Biochemist: The target is a peptidylprolyl isomerase: MGVDLETISPGDGRTFPKKGQTCVVHYTGMLQNGRKFDSSRDRNKPFKFKIGRQEVIKGWEEGVAQMSLGQRAKLTCSPDVAYGATGHPGVIPPNATLIFDVELIRIE

The starting binder is an antibody Fv, its heavy (HC) and light (LC) chains each numbered sequentially: VH: QVQLVQSGAEVKKPGASVKVSCKASGYSPLKNTINWMRQAPGQGLEWMGWISLNNGETTYADKFQGRVTFTLDTSISTAYMELSRLRSDDTAVYYCARAQKLGAWEILGKWGQGTLVTVSS VL: DVVMTQSPLSLPVTLGQPASISCRSSQSLLDSRGVTNLHWYLQKPGQSPQLLIYLVSNRAWGVPDRFSGSGSGTDFTLKISRVEAEDVGVYYCMQNVEEPITFGQGTKLEIK

Co-folded model of the target and the binder:
Amino acid sequence: MGVDLETISPGDGRTFPKKGQTCVVHYTGMLQNGRKFDSSRDRNKPFKFKIGRQEVIKGWEEGVAQMSLGQRAKLTCSPDVAYGATGHPGVIPPNATLIFDVELIRIE
Amino acid sequence: QVQLVQSGAEVKKPGASVKVSCKASGYSPLKNTINWMRQAPGQGLEWMGWISLNNGETTYADKFQGRVTFTLDTSISTAYMELSRLRSDDTAVYYCARAQKLGAWEILGKWGQGTLVTVSS
Amino acid sequence: DVVMTQSPLSLPVTLGQPASISCRSSQSLLDSRGVTNLHWYLQKPGQSPQLLIYLVSNRAWGVPDRFSGSGSGTDFTLKISRVEAEDVGVYYCMQNVEEPITFGQGTKLEIK
């Protein structure tokens, strides 16, 4: 199934993350039933990761790479690009589809 | 349901060694480690180190360096902690816990049931 | 090593009353990626520790909403809005921003 991307607010449409660059994002991660499991917005601190370095789940690697600077999007990640049958005990159940509201604030 | 199942209680004499097993199910493509902690009677929790389920890399807390060894048997999905030259103050419940990444950070979400090791003369 | 200091160490509480546990770290728990690596565990009598709150404020599965976590930098708080009998046990804060992973001394919550 993979990752599905739905734009909430458009970005510049021309500046996309390249492998090895640092993406600075705000995000809210939810289970399919709407239960939030993590949010950088609750912490008032943007999250940073290097794209293409397997620092995040595959759905983010694929999904954020398709976002342009300033874009806010809904990423729907099927289990095969998230935590699969194992899940993350205590946090993400087995075979969970995850929904992320992601805003690409900056590429460094 | 993912569980970590540890071997049973042990009684040892000072100077001996103990090997505690921790059977862990499931595999994550992101960093995935078994961490070992211990808890002396009536005391708090003390981290001993970890072993990577991905590549067998180990890290030992300085206090245990030279006395503890972590190993894996991937064929039966089991991690081991061996503590040598046991002393009476090594009497504790030993726990394994699985650290799995949530994004770029690790969380100890599931702990084994604990293994009481009693060291007495 | 990051020293984690909890207060109080003993917390007798009347059923239905709120409870608050403080955890202070000897250095910031904010990592280079913008994540604050502070977690809370509950060890009920005779049981292994169980994850209660992760990353400061997120409740683990099955944790009632009467539990909440807050804080930043070096100062963190766990609150229980109305203490229930099942909340008895020892509460630990934990950091994994730097190795060795360290825990607070524990706060023993009891019903008085």

Structural biologist: Every structure and change in binding we discuss is predicted, not measured.

Biochemist: The first step is HC Lys101Leu + HC Ile107Val + LC Arg33Glu. The lysine grazes target Tyr83 and His88, the isoleucine rests on His88, and the arginine lies against target Phe47, its backbone hydrogen-bonded to Lys48. Tell me plainly whether this helps or harms binding.

Structural biologist: It harms predicted binding badly. The variant cannot be placed reliably on the target, so there are no new contacts to read, and no single edit can be blamed.

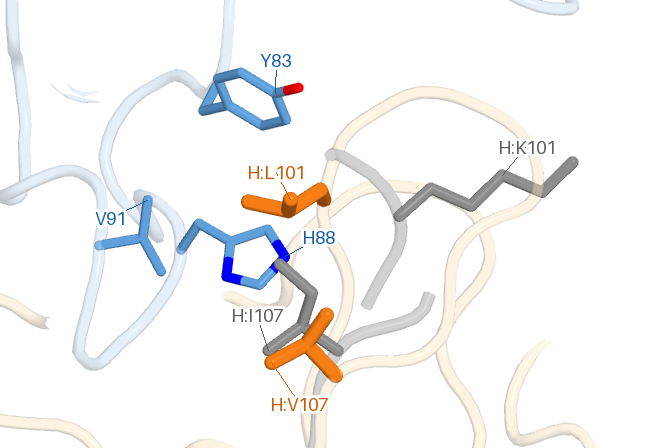
HC Lys101Leu + HC Ile107Val, overlaid on the earlier pose near target Tyr83, His88 and Val91, with old side chains gray, new ones orange and target residues blue. Throughout, dashed lines are the polar contacts of just the one model drawn; the text counts only contacts that most of the models share.

Biochemist: True or false: with only HC Lys101Gln, replacing that same CDR-H3 lysine, the binder no longer binds as well as the start.

Structural biologist: True, it is predicted to bind far less well. Again no trustworthy pose emerges to show why. The start remains our baseline.

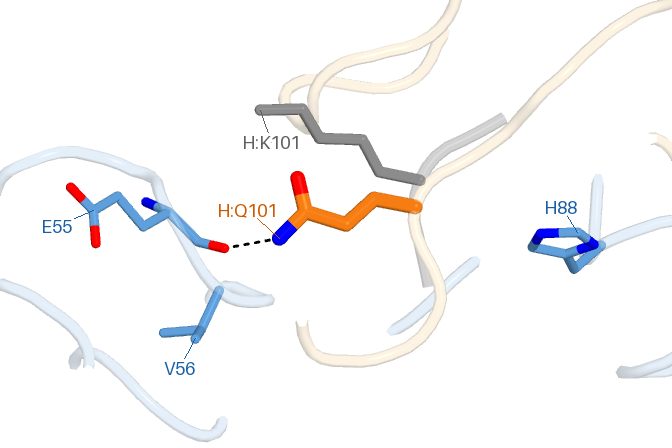
HC Lys101Gln beside target Glu55, Val56 and His88.

Biochemist: HC Gly103 hydrogen-bonds through its backbone to target Tyr83. Suppose someone swaps in HC Gly103Leu. Is that an upgrade?

Structural biologist: Yes, a predicted upgrade, and it becomes the baseline. Leucine keeps the bond and nestles against target Tyr27, Trp60 and Phe100, though LC Val35 loses its contact with target Phe47. The new side chain probably fills an aromatic pocket that glycine leaves empty.

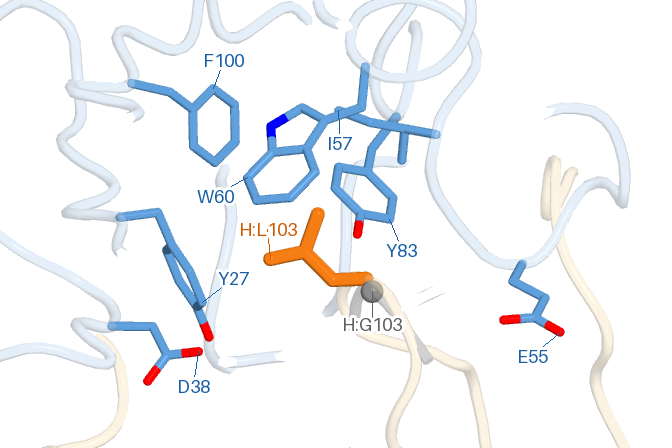
HC Gly103Leu among target Tyr27, Trp60, Tyr83 and Phe100.

Biochemist: I'm deciding whether to order HC Lys101Gln on this background, where the lysine still just brushes target Tyr83 and His88. Better or worse?

Structural biologist: Worse; computed binding drops. Glutamine gains a hydrogen bond to the backbone of target Glu55, so the contacts don't explain the loss. The lysine's charge may matter in this version of the loop.

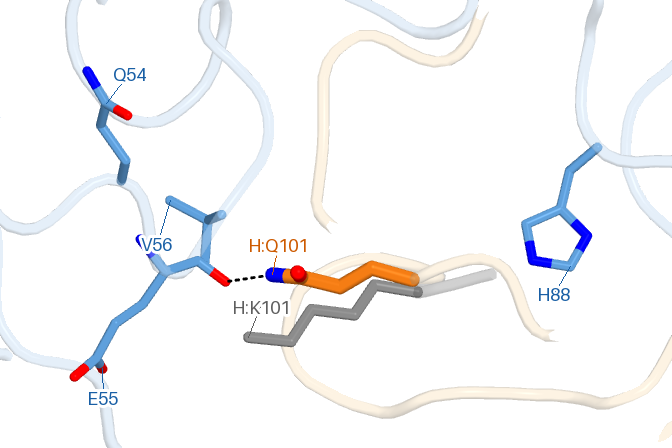
HC Lys101Gln near target Gln54, Glu55, Val56 and His88.

Biochemist: Next door, HC Gln100 leans on target His88 and makes a backbone hydrogen bond to it. Does HC Gln100Met help or harm?

Structural biologist: Neither, really, in the prediction, so the baseline stands. Methionine keeps both interactions and reaches target Thr86, while LC Arg33 gains a salt bridge to target Glu55. These additions seem to be worth little here.

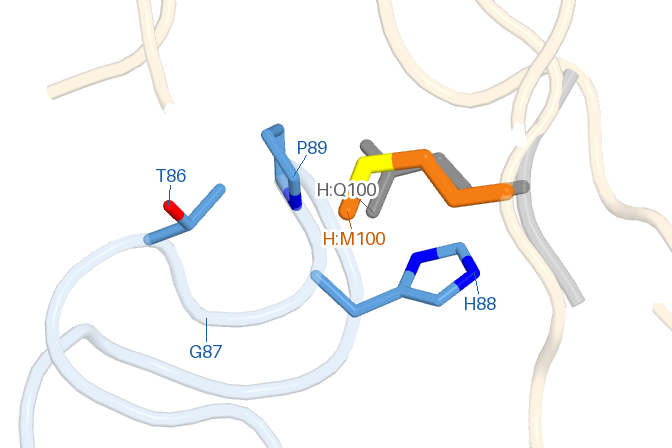
HC Gln100Met along target Thr86, Gly87, His88 and Pro89.

Biochemist: HC Gly26 skims target Thr86, much as HC Lys101 skims Tyr83 and His88. True or false: HC Gly26Gln + HC Lys101Tyr binds less well than the baseline.

Structural biologist: True, by a wide predicted margin. The glutamine contacts and hydrogen-bonds to target Thr86, but HC Tyr27 loses its backbone bond there, and the new tyrosine makes only glancing contacts. Losing glycine's flexibility could distort CDR-H1, though either edit may be responsible.

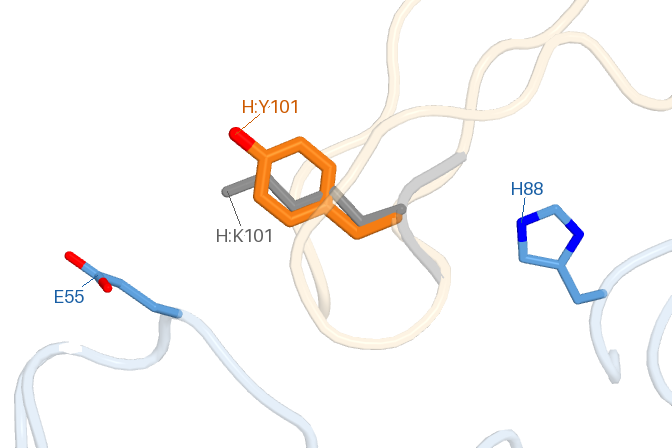
HC Lys101Tyr with target Glu55 and His88.

Biochemist: HC Pro29 sits against target Tyr83, and LC Arg33 against target Phe47. Would HC Pro29Lys + LC Arg33Lys be an upgrade?

Structural biologist: No, more of a wash as modelled, and it isn't kept. LC Lys33 retains Phe47 and adds a backbone bond to target Lys48 and a salt bridge to Glu55. However, HC Lys29 makes no lasting contact, and HC Leu30 leaves target Val56. Gains and losses may cancel.

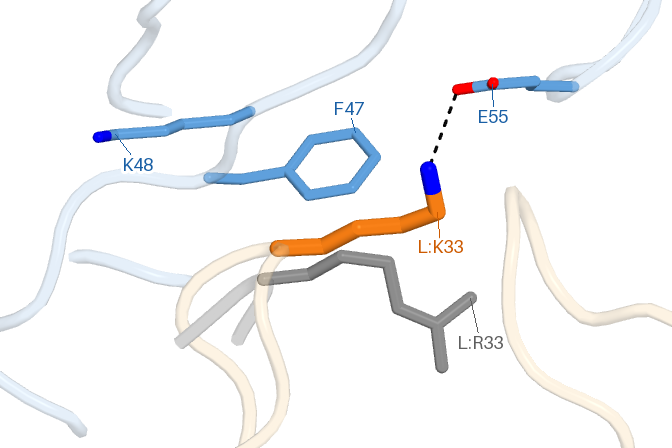
LC Arg33Lys near target Phe47, Lys48 and Glu55.

Biochemist: I'm considering LC Tyr54Ser + LC Asn58Met. The framework tyrosine hydrogen-bonds to the backbone of target Phe37 and rests on Val91; the asparagine hardly reaches target Phe37 and Asp38. Better or worse than the baseline?

Structural biologist: Worse; predicted binding drops steeply. Methionine settles against Phe37 and Asp38, but serine holds neither of the tyrosine's contacts, and HC Leu102 loses Phe37. I suspect serine is too short, although this step doesn't separate the edits.

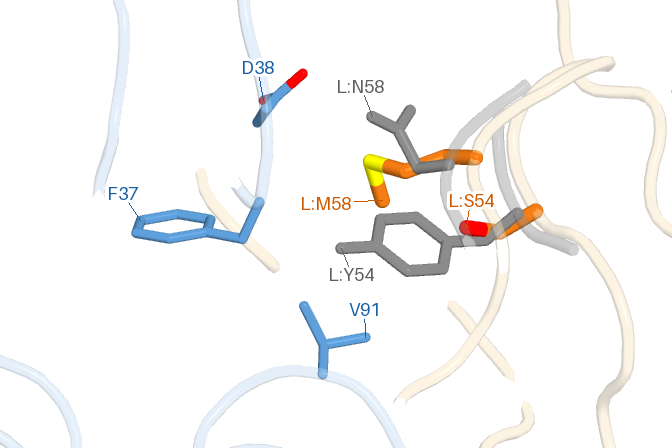
LC Tyr54Ser + LC Asn58Met beside target Phe37, Asp38 and Val91.

Biochemist: LC Gly34 makes a backbone hydrogen bond to target Arg43, and LC Ala60 grazes target Arg35 and Gly90. Plainly, does LC Gly34Asp + LC Ala60Leu help or harm?

Structural biologist: Neither; expected binding is about level, so the baseline stays. Aspartate forms a salt bridge with target Lys45, and leucine covers Gly90 and Val91. Other contacts shift, perhaps offsetting that: HC Leu103 trades target Phe100 for Phe47 and Val56, and LC Trp61 loses target Pro93.

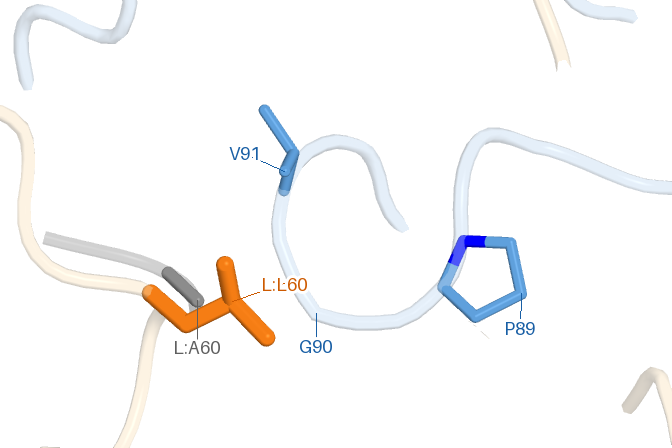
LC Ala60Leu by target Pro89, Gly90 and Val91.

Biochemist: HC Gly26 and LC Val35 only brush target Thr86 and Arg43, respectively. True or false: HC Gly26His + LC Val35Glu weakens binding.

Structural biologist: True, and the computed loss is large. Glutamate forms a salt bridge with Arg43, but histidine finds no stable partner, HC Tyr27 loses its bond to Thr86, and HC Leu103 leaves target Phe100. Both variants replacing HC Gly26 lose that bond, which suggests glycine supports the loop's shape, though neither isolates it.

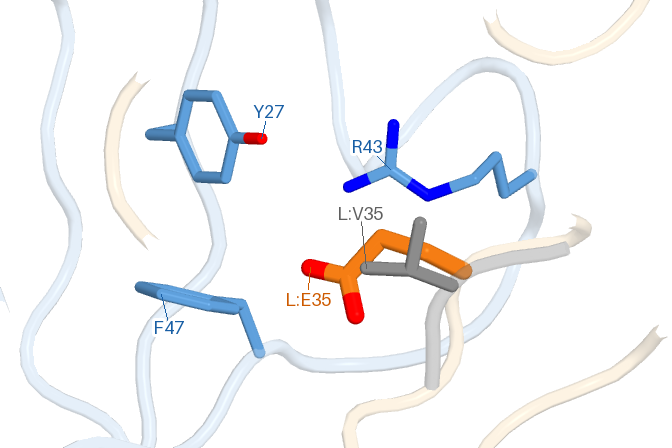
LC Val35Glu with target Tyr27, Arg43 and Phe47.

Biochemist: Suppose someone makes LC Tyr54Gly alone, removing the side chain that meets target Phe37 and Val91. An upgrade?

Structural biologist: No, a predicted downgrade. Glycine holds neither residue. HC Trp105 and LC Trp61 pick up Val91, but HC Leu103 loses its bond to target Tyr83, and HC Ile107 slips off target His88. The tyrosine probably both grips the target and helps seat CDR-H3.

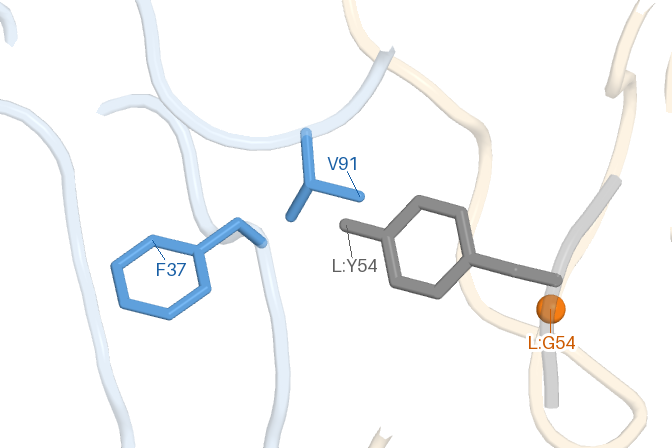
LC Tyr54Gly beside target Phe37 and Val91.

Biochemist: Should I order HC Gln100Met + HC Lys101Gln + HC Trp105Phe? At present the glutamine holds target His88, the lysine skims Tyr83 and His88, and the tryptophan lies on target Asp38. Is the variant better or worse?

Structural biologist: Better; predicted binding improves, and all three edits enter the baseline. Methionine spans target Thr86, His88 and Pro89, glutamine touches only lightly, and phenylalanine keeps Asp38. HC Lys110 also reaches Pro89. Separately, the first two edits are neutral and harmful, so the smaller ring may fit better, or the edits may depend on one another.

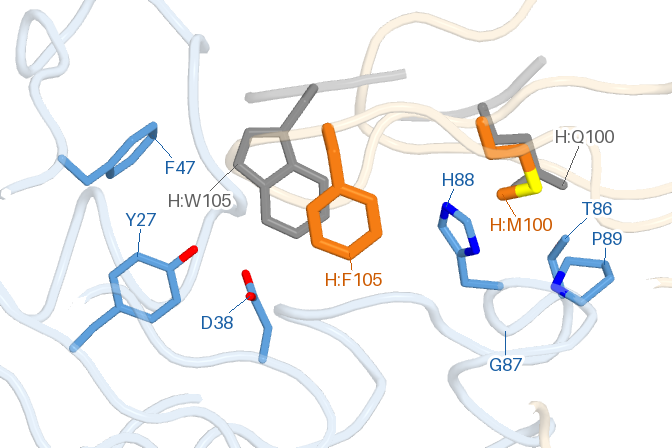
HC Gln100Met + HC Trp105Phe with target Asp38, Phe47, Thr86, His88 and Pro89.

Biochemist: HC Tyr27 bonds through its backbone to target Thr86, and LC Tyr54 still holds target Phe37 and Val91. Does HC Tyr27Gln + LC Tyr54Val help or harm?

Structural biologist: It harms modelled binding severely. Glutamine preserves the backbone bond, but valine loses Phe37 and scarcely reaches Val91. New LC contacts with target Arg35, Phe37 and Arg43 don't compensate. This fits a need for tyrosine's reach and hydroxyl at LC 54, though the HC edit may contribute.

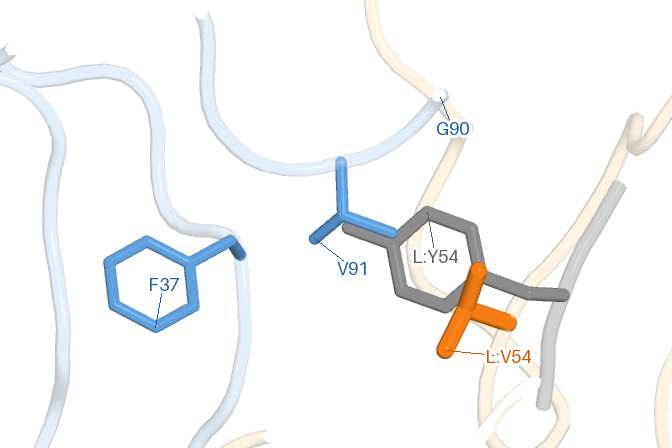
LC Tyr54Val near target Phe37, Gly90 and Val91.

Biochemist: HC Ile107 now only grazes target His88 and Val91. True or false: with HC Ile107Leu, the binder falls behind the baseline.

Structural biologist: False; it is predicted to bind better, and the edit is kept. Leucine presses against His88, although LC Trp61 loses its packing against target Gly90. Moving the branch farther from the backbone probably lets a side chain of the same size meet the histidine ring more snugly.

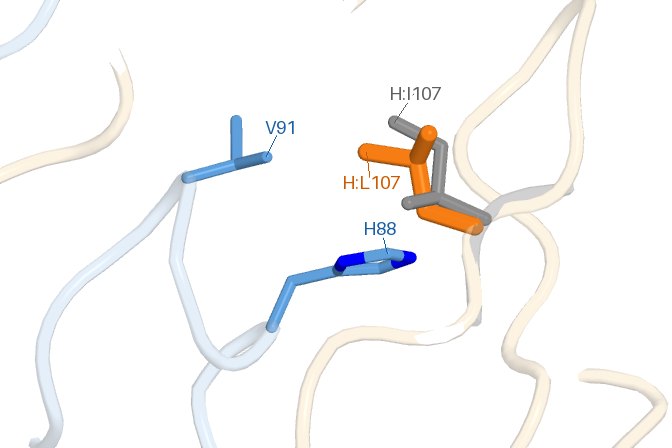
HC Ile107Leu beside target His88 and Val91.

Biochemist: LC Leu30 has no persistent contact with the target. Would LC Leu30Val be an upgrade?

Structural biologist: No, the prediction is a wash, and the baseline is unchanged. Valine doesn't engage the target either, which is presumably why trimming the side chain matters little.

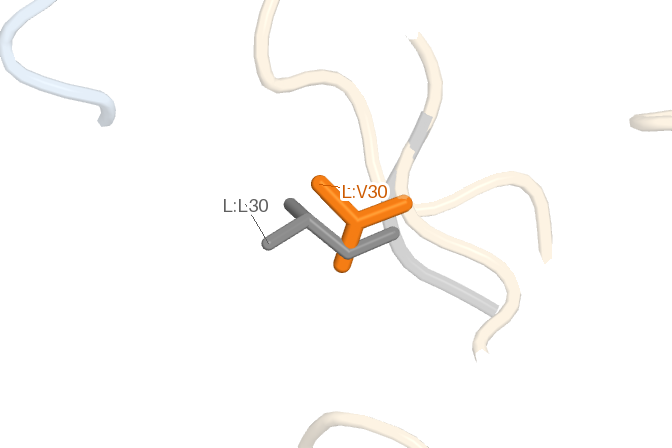
LC Leu30Val, with no target residue near enough to draw.

Biochemist: What about ordering HC Leu108Ile + LC Leu30Val? Neither leucine consistently touches the target. Better or worse?

Structural biologist: Better; computed binding improves, and both edits are carried forward. Neither new residue holds the target, but HC Gln101 gains a hydrogen bond to the backbone of target Glu55. Since the valine alone is neutral, the isoleucine or the pairing seems responsible, perhaps by adjusting how CDR-H3 sits.

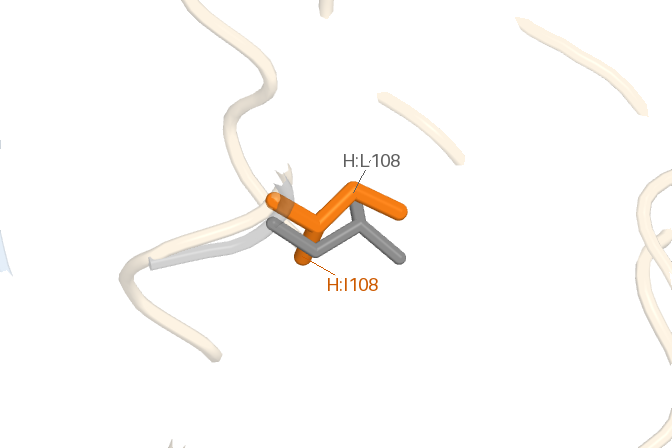
HC Leu108Ile, with no target residue close enough to show.

Biochemist: HC Met100 lies against target Thr86 and His88, with a backbone bond to the latter. Tell me plainly whether reverting it, HC Met100Gln, helps or harms.

Structural biologist: Neither, really, by prediction, so methionine stays. Glutamine keeps the His88 interactions and exchanges Thr86 for a hydrogen bond to the backbone of target Gly87. HC Leu107 gains a backbone bond to His88, while HC Leu102 loses target Phe37. Polar and nonpolar contacts seem to serve about equally here.

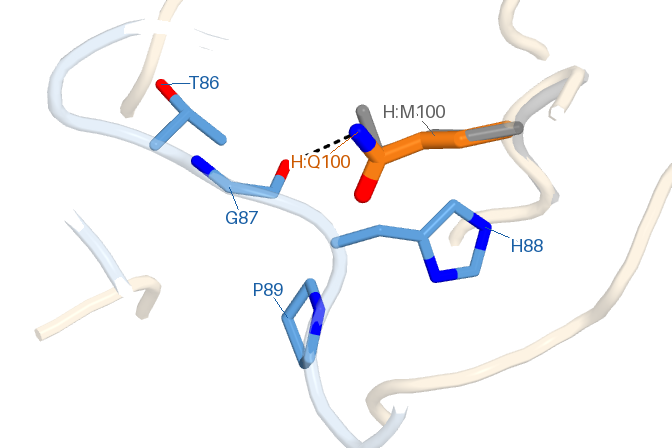
HC Met100Gln along target Thr86, Gly87, His88 and Pro89.

Biochemist: Which design is best overall?

Structural biologist: The one carrying HC Gln100Met + HC Lys101Gln + HC Gly103Leu + HC Trp105Phe + HC Ile107Leu + HC Leu108Ile + LC Leu30Val. Its interface is modelled with confidence, and it is predicted to bind far better than the start: VH: QVQLVQSGAEVKKPGASVKVSCKASGYSPLKNTINWMRQAPGQGLEWMGWISLNNGETTYADKFQGRVTFTLDTSISTAYMELSRLRSDDTAVYYCARAMQLLAFELIGKWGQGTLVTVSS VL: DVVMTQSPLSLPVTLGQPASISCRSSQSLVDSRGVTNLHWYLQKPGQSPQLLIYLVSNRAWGVPDRFSGSGSGTDFTLKISRVEAEDVGVYYCMQNVEEPITFGQGTKLEIK

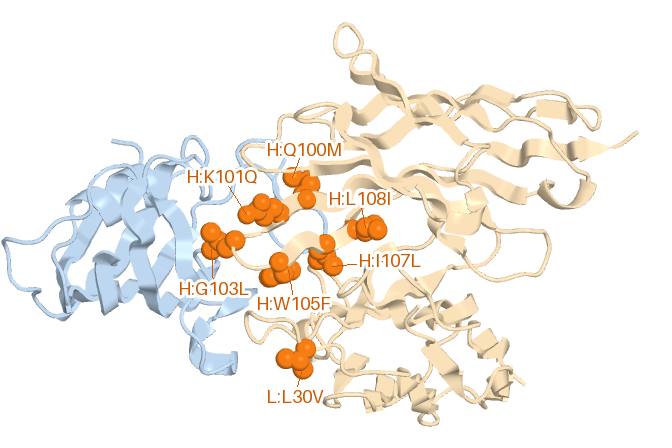
The whole final complex, with the target pale blue, the binder pale orange and side chains that differ from the start as orange spheres.

Biochemist: So what does this target want from a binder?

Structural biologist: The predictions favor a hydrophobic CDR-H3 tip in its aromatic pocket. HC Leu103 meets target Tyr27, Val56, Trp60 and Phe100, while HC Leu102 meets target Phe37, Tyr83, His88 and Ile92. Against His88, they favor leucine over isoleucine at HC 107 and accept methionine or glutamine at HC 100. HC Phe105, on target Asp38, and HC Ile108 are supported only as parts of combinations.

Around that core, they favor keeping LC Tyr54 on target Phe37 and Val91, and probably HC Gly26, beside the backbone bond from HC Tyr27 to target Thr86. They argue against shrinking LC Tyr54, and against replacing HC Lys101 with glutamine unless its neighbors change too. They also give little reason to chase salt bridges at the rim: no variant adding one to target Arg43, Lys45 or Glu55 is predicted to beat its baseline.